A binder for this face of translation initiation factor IF-1 from Coxiella burnetii has to cover exposed hydrophobic side chains on a set of strands while accommodating the charged and polar loops around them. The variants of a 94-residue helical minibinder compared here approach that problem through small changes in side-chain chemistry. All structures and binding outcomes are computational predictions, and none has been measured.

The target sequence is: MAKEESIEMQGTVVDSLPNTTFRVKLENGHVVTAHISGRMRKHYIRILTGDAVTVELTPYDLTRGRIVYREAGKKPPTSKAEE

The starting binder sequence is: SEEERERRIVRIMRRLIRFAEIFIELMEKGKVKSEFYADFMLWLVEKYFRRLLKNIAKAKSKNPKYYKALLKFKKAIKKNLKMLRKLIKKLKAQ

Predicted starting complex, target first:
């Protein structure tokens, strides 16, 4: 529904908040409040400070996002628009 | 595969264009007050525009349908950039 209007950005987790919520510093230095996706929660993906993550944003509220991917100690894949 | 890569790029560019169009509409309606978020949007669209130009250069003689799609995205993103820059100047001038 809102997926066609969203984009993904890379970021680093800088703080943990209650209720599976995190502060994520994006590539441009902007910090967003992001909630872990239901898919990641279903798969018991643990997010720690310092983790590289992919955050989904919508144009309606750039202060909030959804974490949809966590890099397992490596940079996210370069399959995004960079190629 | 290369076709999968090309399809992903098309999908990402379509999403970015729609994302920027919605943000521009919000700016036109006076619903964007923050200079930081306006500058963020411009930075994002400029980043994707630069990557699009690199992909256009690579695609020119290899995949005509993909190349034509990228050229359409180039026109749309240039329009978004012009509009964003005008609206940001207005926002900062108060």

On the binder's first helix, Phe19, Ile22, Phe23 and Leu26 lie against target residues near the N terminus and between Leu57 and Leu62. On its second helix, Tyr37, Phe40, Trp43 and Leu44 cover a surface that includes target Met9, His30 and Leu62, while binder Lys47 pairs with target Glu27. Every substitution is in the binder, and each design is compared with the baseline, the best sequence up to that point.

The first design carries p.Asn55Leu, at a second-helix position with no persistent target contact. Predicted binding is essentially unchanged. Leucine also finds no lasting partner, so its hydrophobic surface probably goes unused, and the starting sequence remains the baseline.

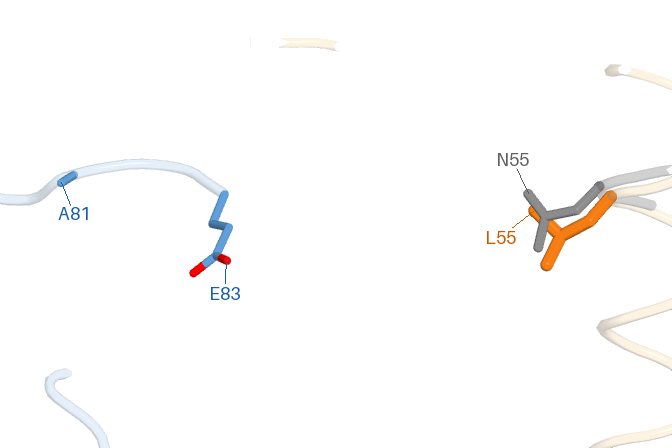
The p.Asn55Leu substitution, with the old side chain in gray, the new one in orange, and target Ala81 and Glu83 in blue. Here and below, any dashes link polar atoms that lie close in one sampled model; the discussion ignores those that don't recur across predictions.

In the first helix, p.Arg15Asn replaces an arginine that grazes target Lys3, Glu4, Ser6 and Ile7. This design underperforms in silico and is set aside. Asn15 hydrogen-bonds to the backbone of target Lys3 and rests against Glu4, but binder Phe23 loses target Leu62. A long, positive side chain may suit this glutamate-rich segment better than a short, neutral one.

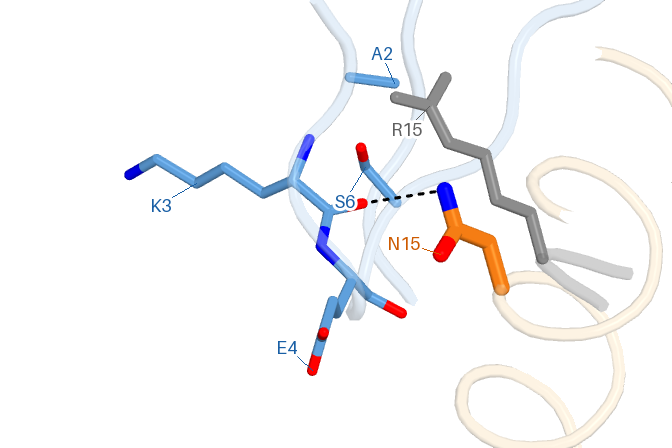
The p.Arg15Asn substitution beside target Ala2, Lys3, Glu4 and Ser6.

With p.Asn55Glu, a negative charge takes the place of the unengaged asparagine. The design performs on a par with the baseline in silico and is not kept. Glu55 makes no stable contact either, suggesting that the position lies outside the working interface.

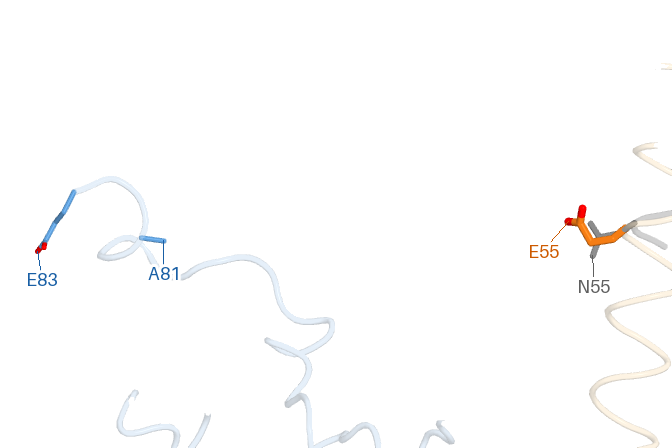
The p.Asn55Glu substitution with target Ala81 and Glu83.

The next design combines p.Phe23Tyr, at a first-helix ring touching target Leu62, with p.Asn55Tyr at the same unengaged site. The pair has no appreciable effect on predicted binding, and the baseline stands. Tyr23 reaches target Pro59 as well as Leu62, while Tyr55 lies against target Ala81 and hydrogen-bonds to its backbone. That end of the target may be too mobile for such contacts to contribute much.

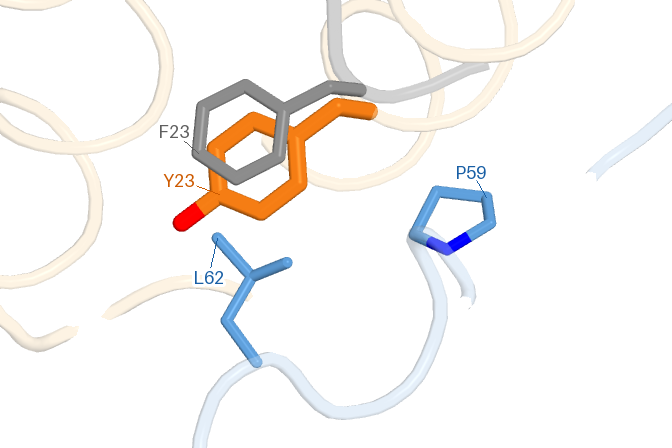
The p.Phe23Tyr substitution beside target Pro59 and Leu62.

The substitution p.Arg7Glu reverses a charge early in the first helix, where the arginine has no regular partner on the target. Modelled binding stays level, so the arginine is retained. Binder Glu7 is equally detached, which probably explains the tolerance, and new contacts from binder Arg15 to target Lys3 and Ser6 bring no evident benefit.

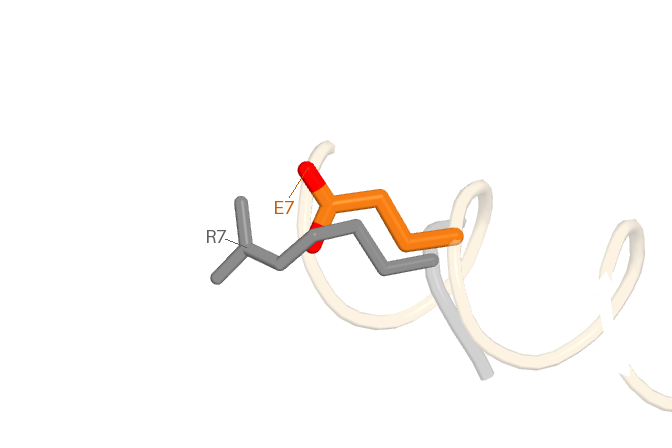
The p.Arg7Glu substitution, with no target residue near enough to be drawn.

Another design pairs p.Arg5Lys, at a first-helix site free of lasting contacts, with p.Phe40Tyr, whose original ring sits among target Met9, Leu26, Asn28, His30, Leu57 and Leu62. Together they are predicted to impair binding, and neither is kept. Lys5 remains unengaged. Tyr40 hydrogen-bonds to the backbone of target Leu62 but gives up Met9, Asn28 and Leu57, and the salt bridge from binder Lys47 to target Glu27 disappears. Satisfying the hydroxyl may displace the ring, although its effect is not isolated.

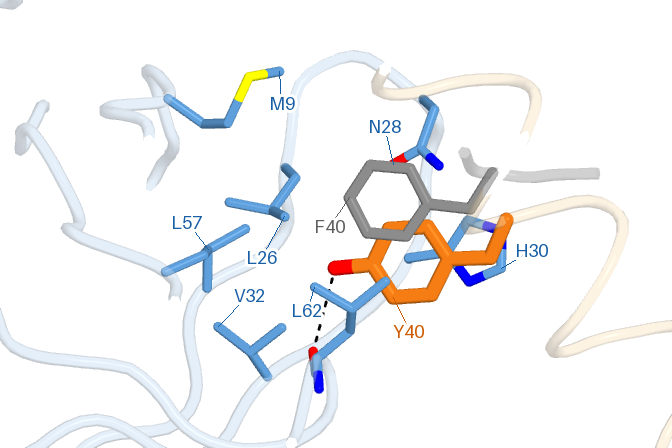
The p.Phe40Tyr substitution among target Met9, Leu26, Asn28, His30, Val32, Leu57 and Leu62.

In the second helix, p.Leu44Ile alters a residue resting on target Ile7 and Met9, and p.Asn55His accompanies it at the peripheral asparagine. The combination underperforms in silico and is dropped. Ile44 keeps the same partners, His55 has none, and binder Tyr37 loses target Leu62. These small differences do not clearly explain the result.

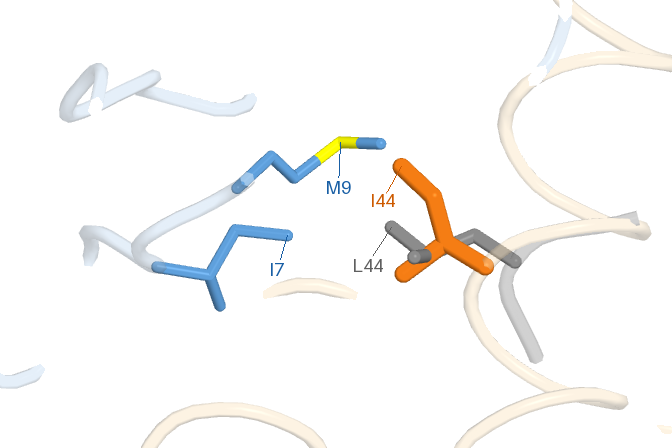
The p.Leu44Ile substitution against target Ile7 and Met9.

The same p.Leu44Ile, again replacing the leucine on target Ile7 and Met9, next appears with p.Phe36Glu, which removes a second-helix ring lacking any sustained target contact. This pair is predicted to improve binding, and both substitutions enter the baseline. Ile44 now touches target Met9 and Leu62, and binder Lys47 gains contact with Met9 as Phe40 loses it. Glu36 has no steady partner. A polar residue may suit position 36 better than an unused hydrophobic ring, but neither substitution is tested alone.

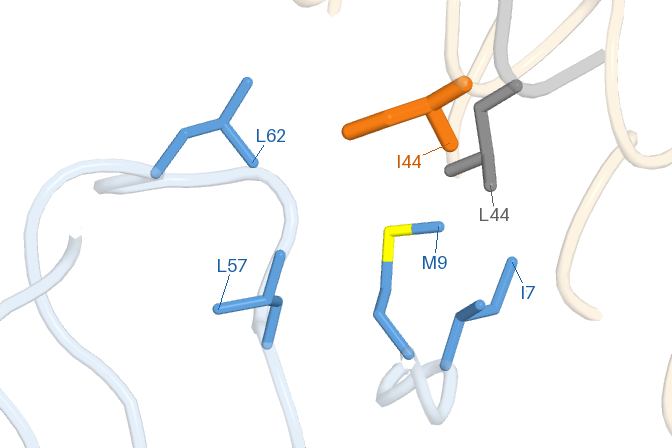
The p.Leu44Ile substitution with target Ile7, Met9, Leu57 and Leu62.

On this background, p.Leu16Ile changes a first-helix contact with target Ile7, and p.Tyr37Ile replaces a ring that touches target Leu62 and Thr63 and hydrogen-bonds to the Leu62 backbone. The design outperforms the baseline in silico and takes its place. Ile16 still meets target Ile7, and Ile37 still meets Leu62 and Thr63, without the hydrogen bond. Compact aliphatic side chains may fit these surfaces more comfortably, though the gain belongs to the pair.

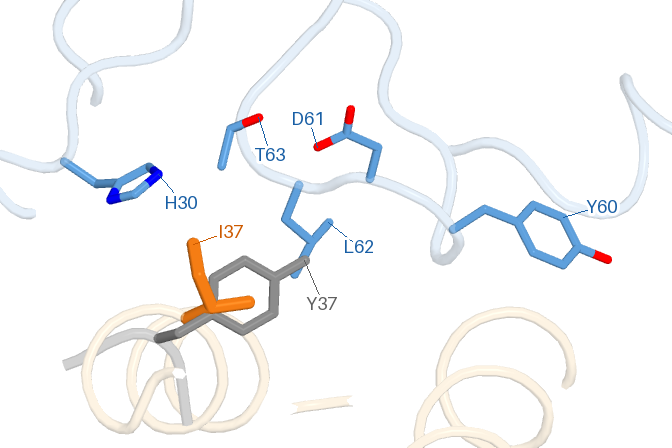
The p.Tyr37Ile substitution near target His30, Tyr60, Asp61, Leu62 and Thr63.

The substitution p.Trp43Tyr exchanges an indole that spans target Met9, Glu27 and Asn28 for a phenol. It is predicted to impair binding, so tryptophan stays. Tyr43 hydrogen-bonds to target Glu27 and touches Asn28, but neither it nor binder Lys47 covers target Met9. One possibility is that the new hydrogen bond fails to repay the cost of stripping water from the hydroxyl and the carboxylate.

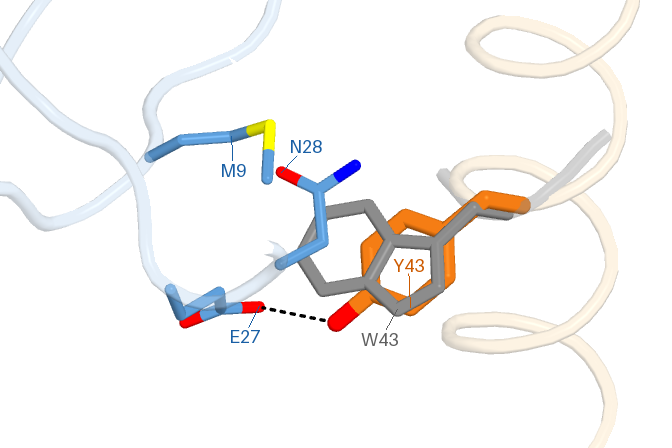
The p.Trp43Tyr substitution beside target Met9, Glu27 and Asn28.

A related design repeats p.Trp43Tyr at that site and adds p.Phe23Met, replacing the ring on target Leu62. In silico it underperforms, leaving the baseline intact. Tyr43 now keeps the tryptophan's partners while bonding to target Glu27, but Met23 only brushes target Pro59 and Leu62. Binder Ile16 loses target Ile7, and Phe19 loses Leu57 and Leu62, so looser first-helix packing may contribute alongside the tyrosine.

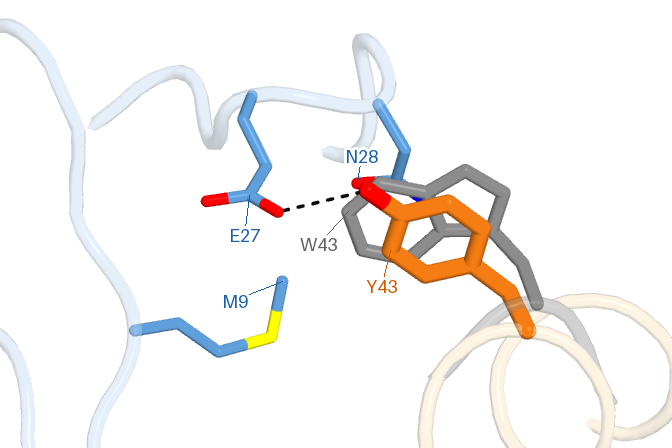
The p.Trp43Tyr substitution in the paired design, with target Met9, Glu27 and Asn28.

The substitutions p.Glu36His and p.Phe40Ser lie one helical turn apart. In the baseline, Glu36 skims target His30, while Phe40 contacts target Leu26, His30, Leu57 and Leu62. Predicted binding is about the same, and the pair is not adopted. His36 lies against target His30 and hydrogen-bonds to it, while Ser40 touches His30 and bonds to Asn28. These polar interactions plausibly offset the loss of the ring, which does not show that serine alone would suffice.

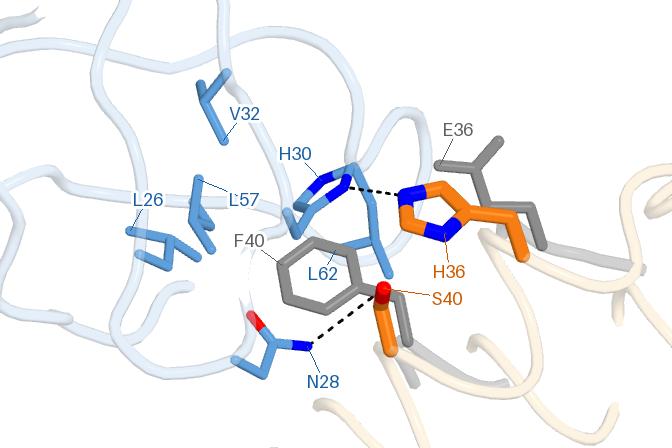
The p.Phe40Ser and p.Glu36His substitutions among target Leu26, Asn28, His30, Val32, Leu57 and Leu62.

Further along the second helix, p.Tyr48Leu replaces a tyrosine that hydrogen-bonds to the backbone of target Glu8. The substitution is predicted to impair binding severely and is discarded. Leu48 makes only glancing contact with target Ile7, while binder Ile16 loses Ile7 and Phe19 loses target Leu57 and Leu62. Because the changes extend to the other helix, a large ring here may help support the wider packing.

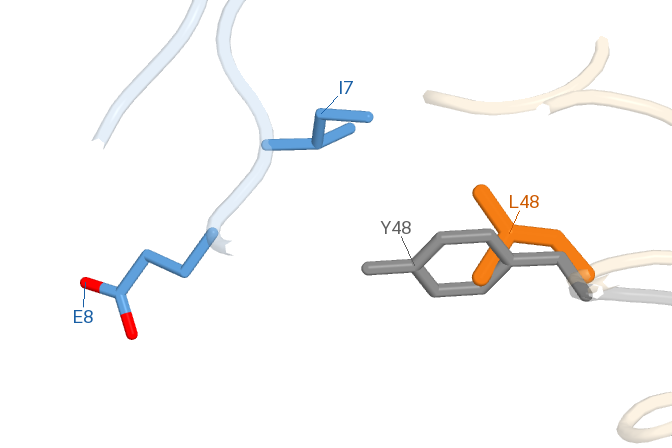
The p.Tyr48Leu substitution beside target Ile7 and Glu8.

The next design shortens a side chain on target Ile7 through p.Ile16Val and enlarges a second-helix side chain on target Leu62 through p.Met41Tyr. It underperforms by a wide margin in silico, and neither change is retained. Val16 scarcely reaches Ile7. Tyr41 contacts target Pro59 and Leu62 and bonds to the Pro59 backbone, but binder Phe19 loses target Ser6 and Leu57, and Phe23 loses Leu62. The tyrosine may crowd these rings, although the valine could also contribute.

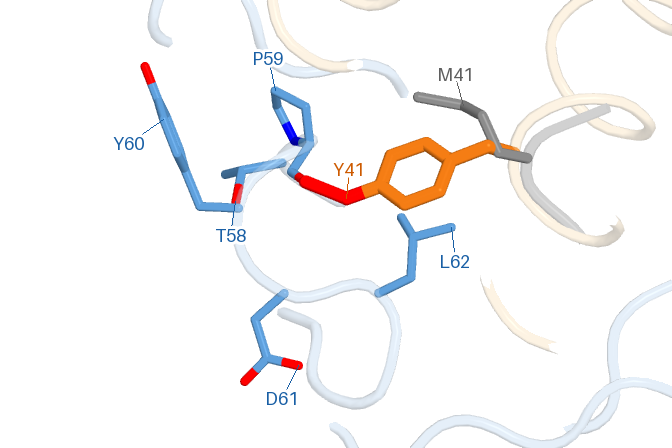
The p.Met41Tyr substitution against target Thr58, Pro59, Tyr60, Asp61 and Leu62.

Here p.Ile16Val, again at the contact with target Ile7, is combined with p.Trp43Phe, at the indole over target Met9, Glu27 and Asn28. Computed binding is little changed, and the baseline holds. Val16 is again marginal, and Phe43 retains target Glu27 and Asn28, while binder Phe40 picks up Met9. Valine is thus tolerable in this setting, pointing toward Tyr41 as the preceding design's main liability. The tolerance of phenylalanine likewise suggests that the hydroxyl is the difficulty with Tyr43.

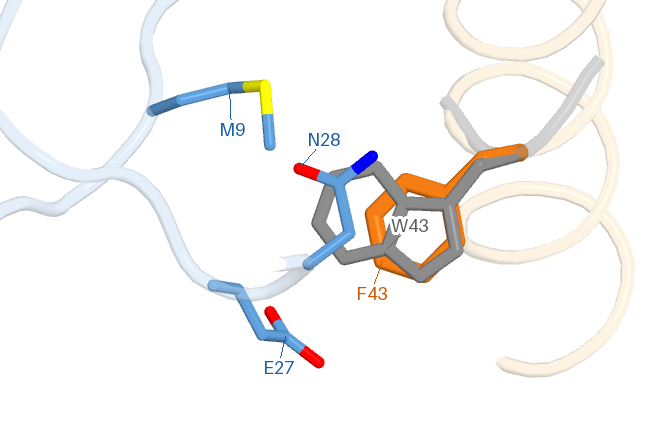
The p.Trp43Phe substitution with target Met9, Glu27 and Asn28.

With p.Tyr48Trp, an indole replaces the phenol bonded to the backbone of target Glu8. The design roughly matches the baseline in silico and is not carried forward. Trp48 holds no persistent target contact, so the hydrogen bond appears dispensable. Taken with the leucine variant, this suggests that aromatic bulk matters more at this position.

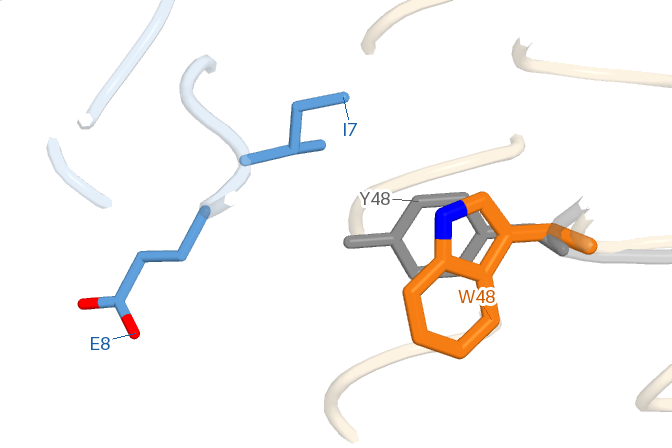
The p.Tyr48Trp substitution beside target Ile7 and Glu8.

The substitution p.Met41Ala trims the methionine lying on target Leu62 to a methyl group. It is predicted to improve binding slightly and joins the baseline. Ala41 hardly reaches Leu62. Binder Phe23 gains target Pro59 and Arg18 gains Glu4, while Phe19 loses target Ser6 and Leu57. A small residue may let the target loop settle against the first helix, consistent with the poor showing of the Tyr41 design.

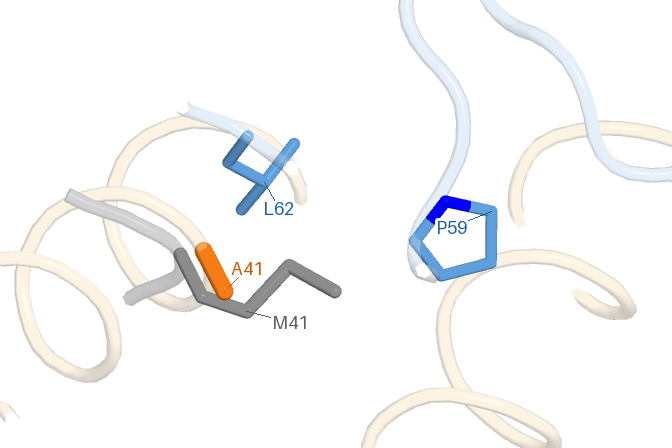
The p.Met41Ala substitution near target Pro59 and Leu62.

This design is the best of the series, carrying p.Leu16Ile, p.Phe36Glu, p.Tyr37Ile, p.Met41Ala and p.Leu44Ile. It far outperforms the starting binder in silico, and its interface is predicted with confidence.

Its sequence is: SEEERERRIVRIMRRIIRFAEIFIELMEKGKVKSEEIADFALWIVEKYFRRLLKNIAKAKSKNPKYYKALLKFKKAIKKNLKMLRKLIKKLKAQ

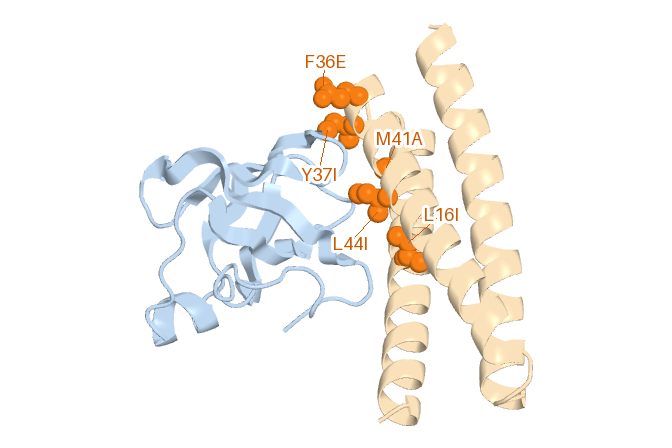
The whole final complex, with the target in pale blue, the binder in pale orange and the side chains that differ from the start as orange spheres.

The predictions favor a largely hydrophobic face built from two helices and bordered by charges. On the first helix, binder Ile16 and Phe19 cover target Ile7, and Phe19, Ile22, Phe23 and Leu26 enclose the target loop from Thr58 to Leu62. Binder Arg15 and Arg18 lie by the target's acidic Glu4 and Glu5, with arginine preferred to asparagine at position 15. On the second helix, binder Phe40 fills the patch around target Leu26, His30 and Leu57, although serine with histidine at 36 does comparably. Binder Trp43, Ile44 and Lys47 cover target Met9, and the lysine forms a salt bridge with Glu27.

The modelled preferences are for a ring without a hydroxyl at binder position 43, a large aromatic at 48 and, mildly, a small residue at 41. Glu36 with Ile44, and Ile16 with Ile37, are favored as pairs. The predictions argue against leucine at 48 and tyrosine at 43 and, less directly, against tyrosine at 40 or 41. They show little to gain at binder positions 7 and 55, and they do not reward an added hydrogen bond that comes at the expense of the surrounding packing.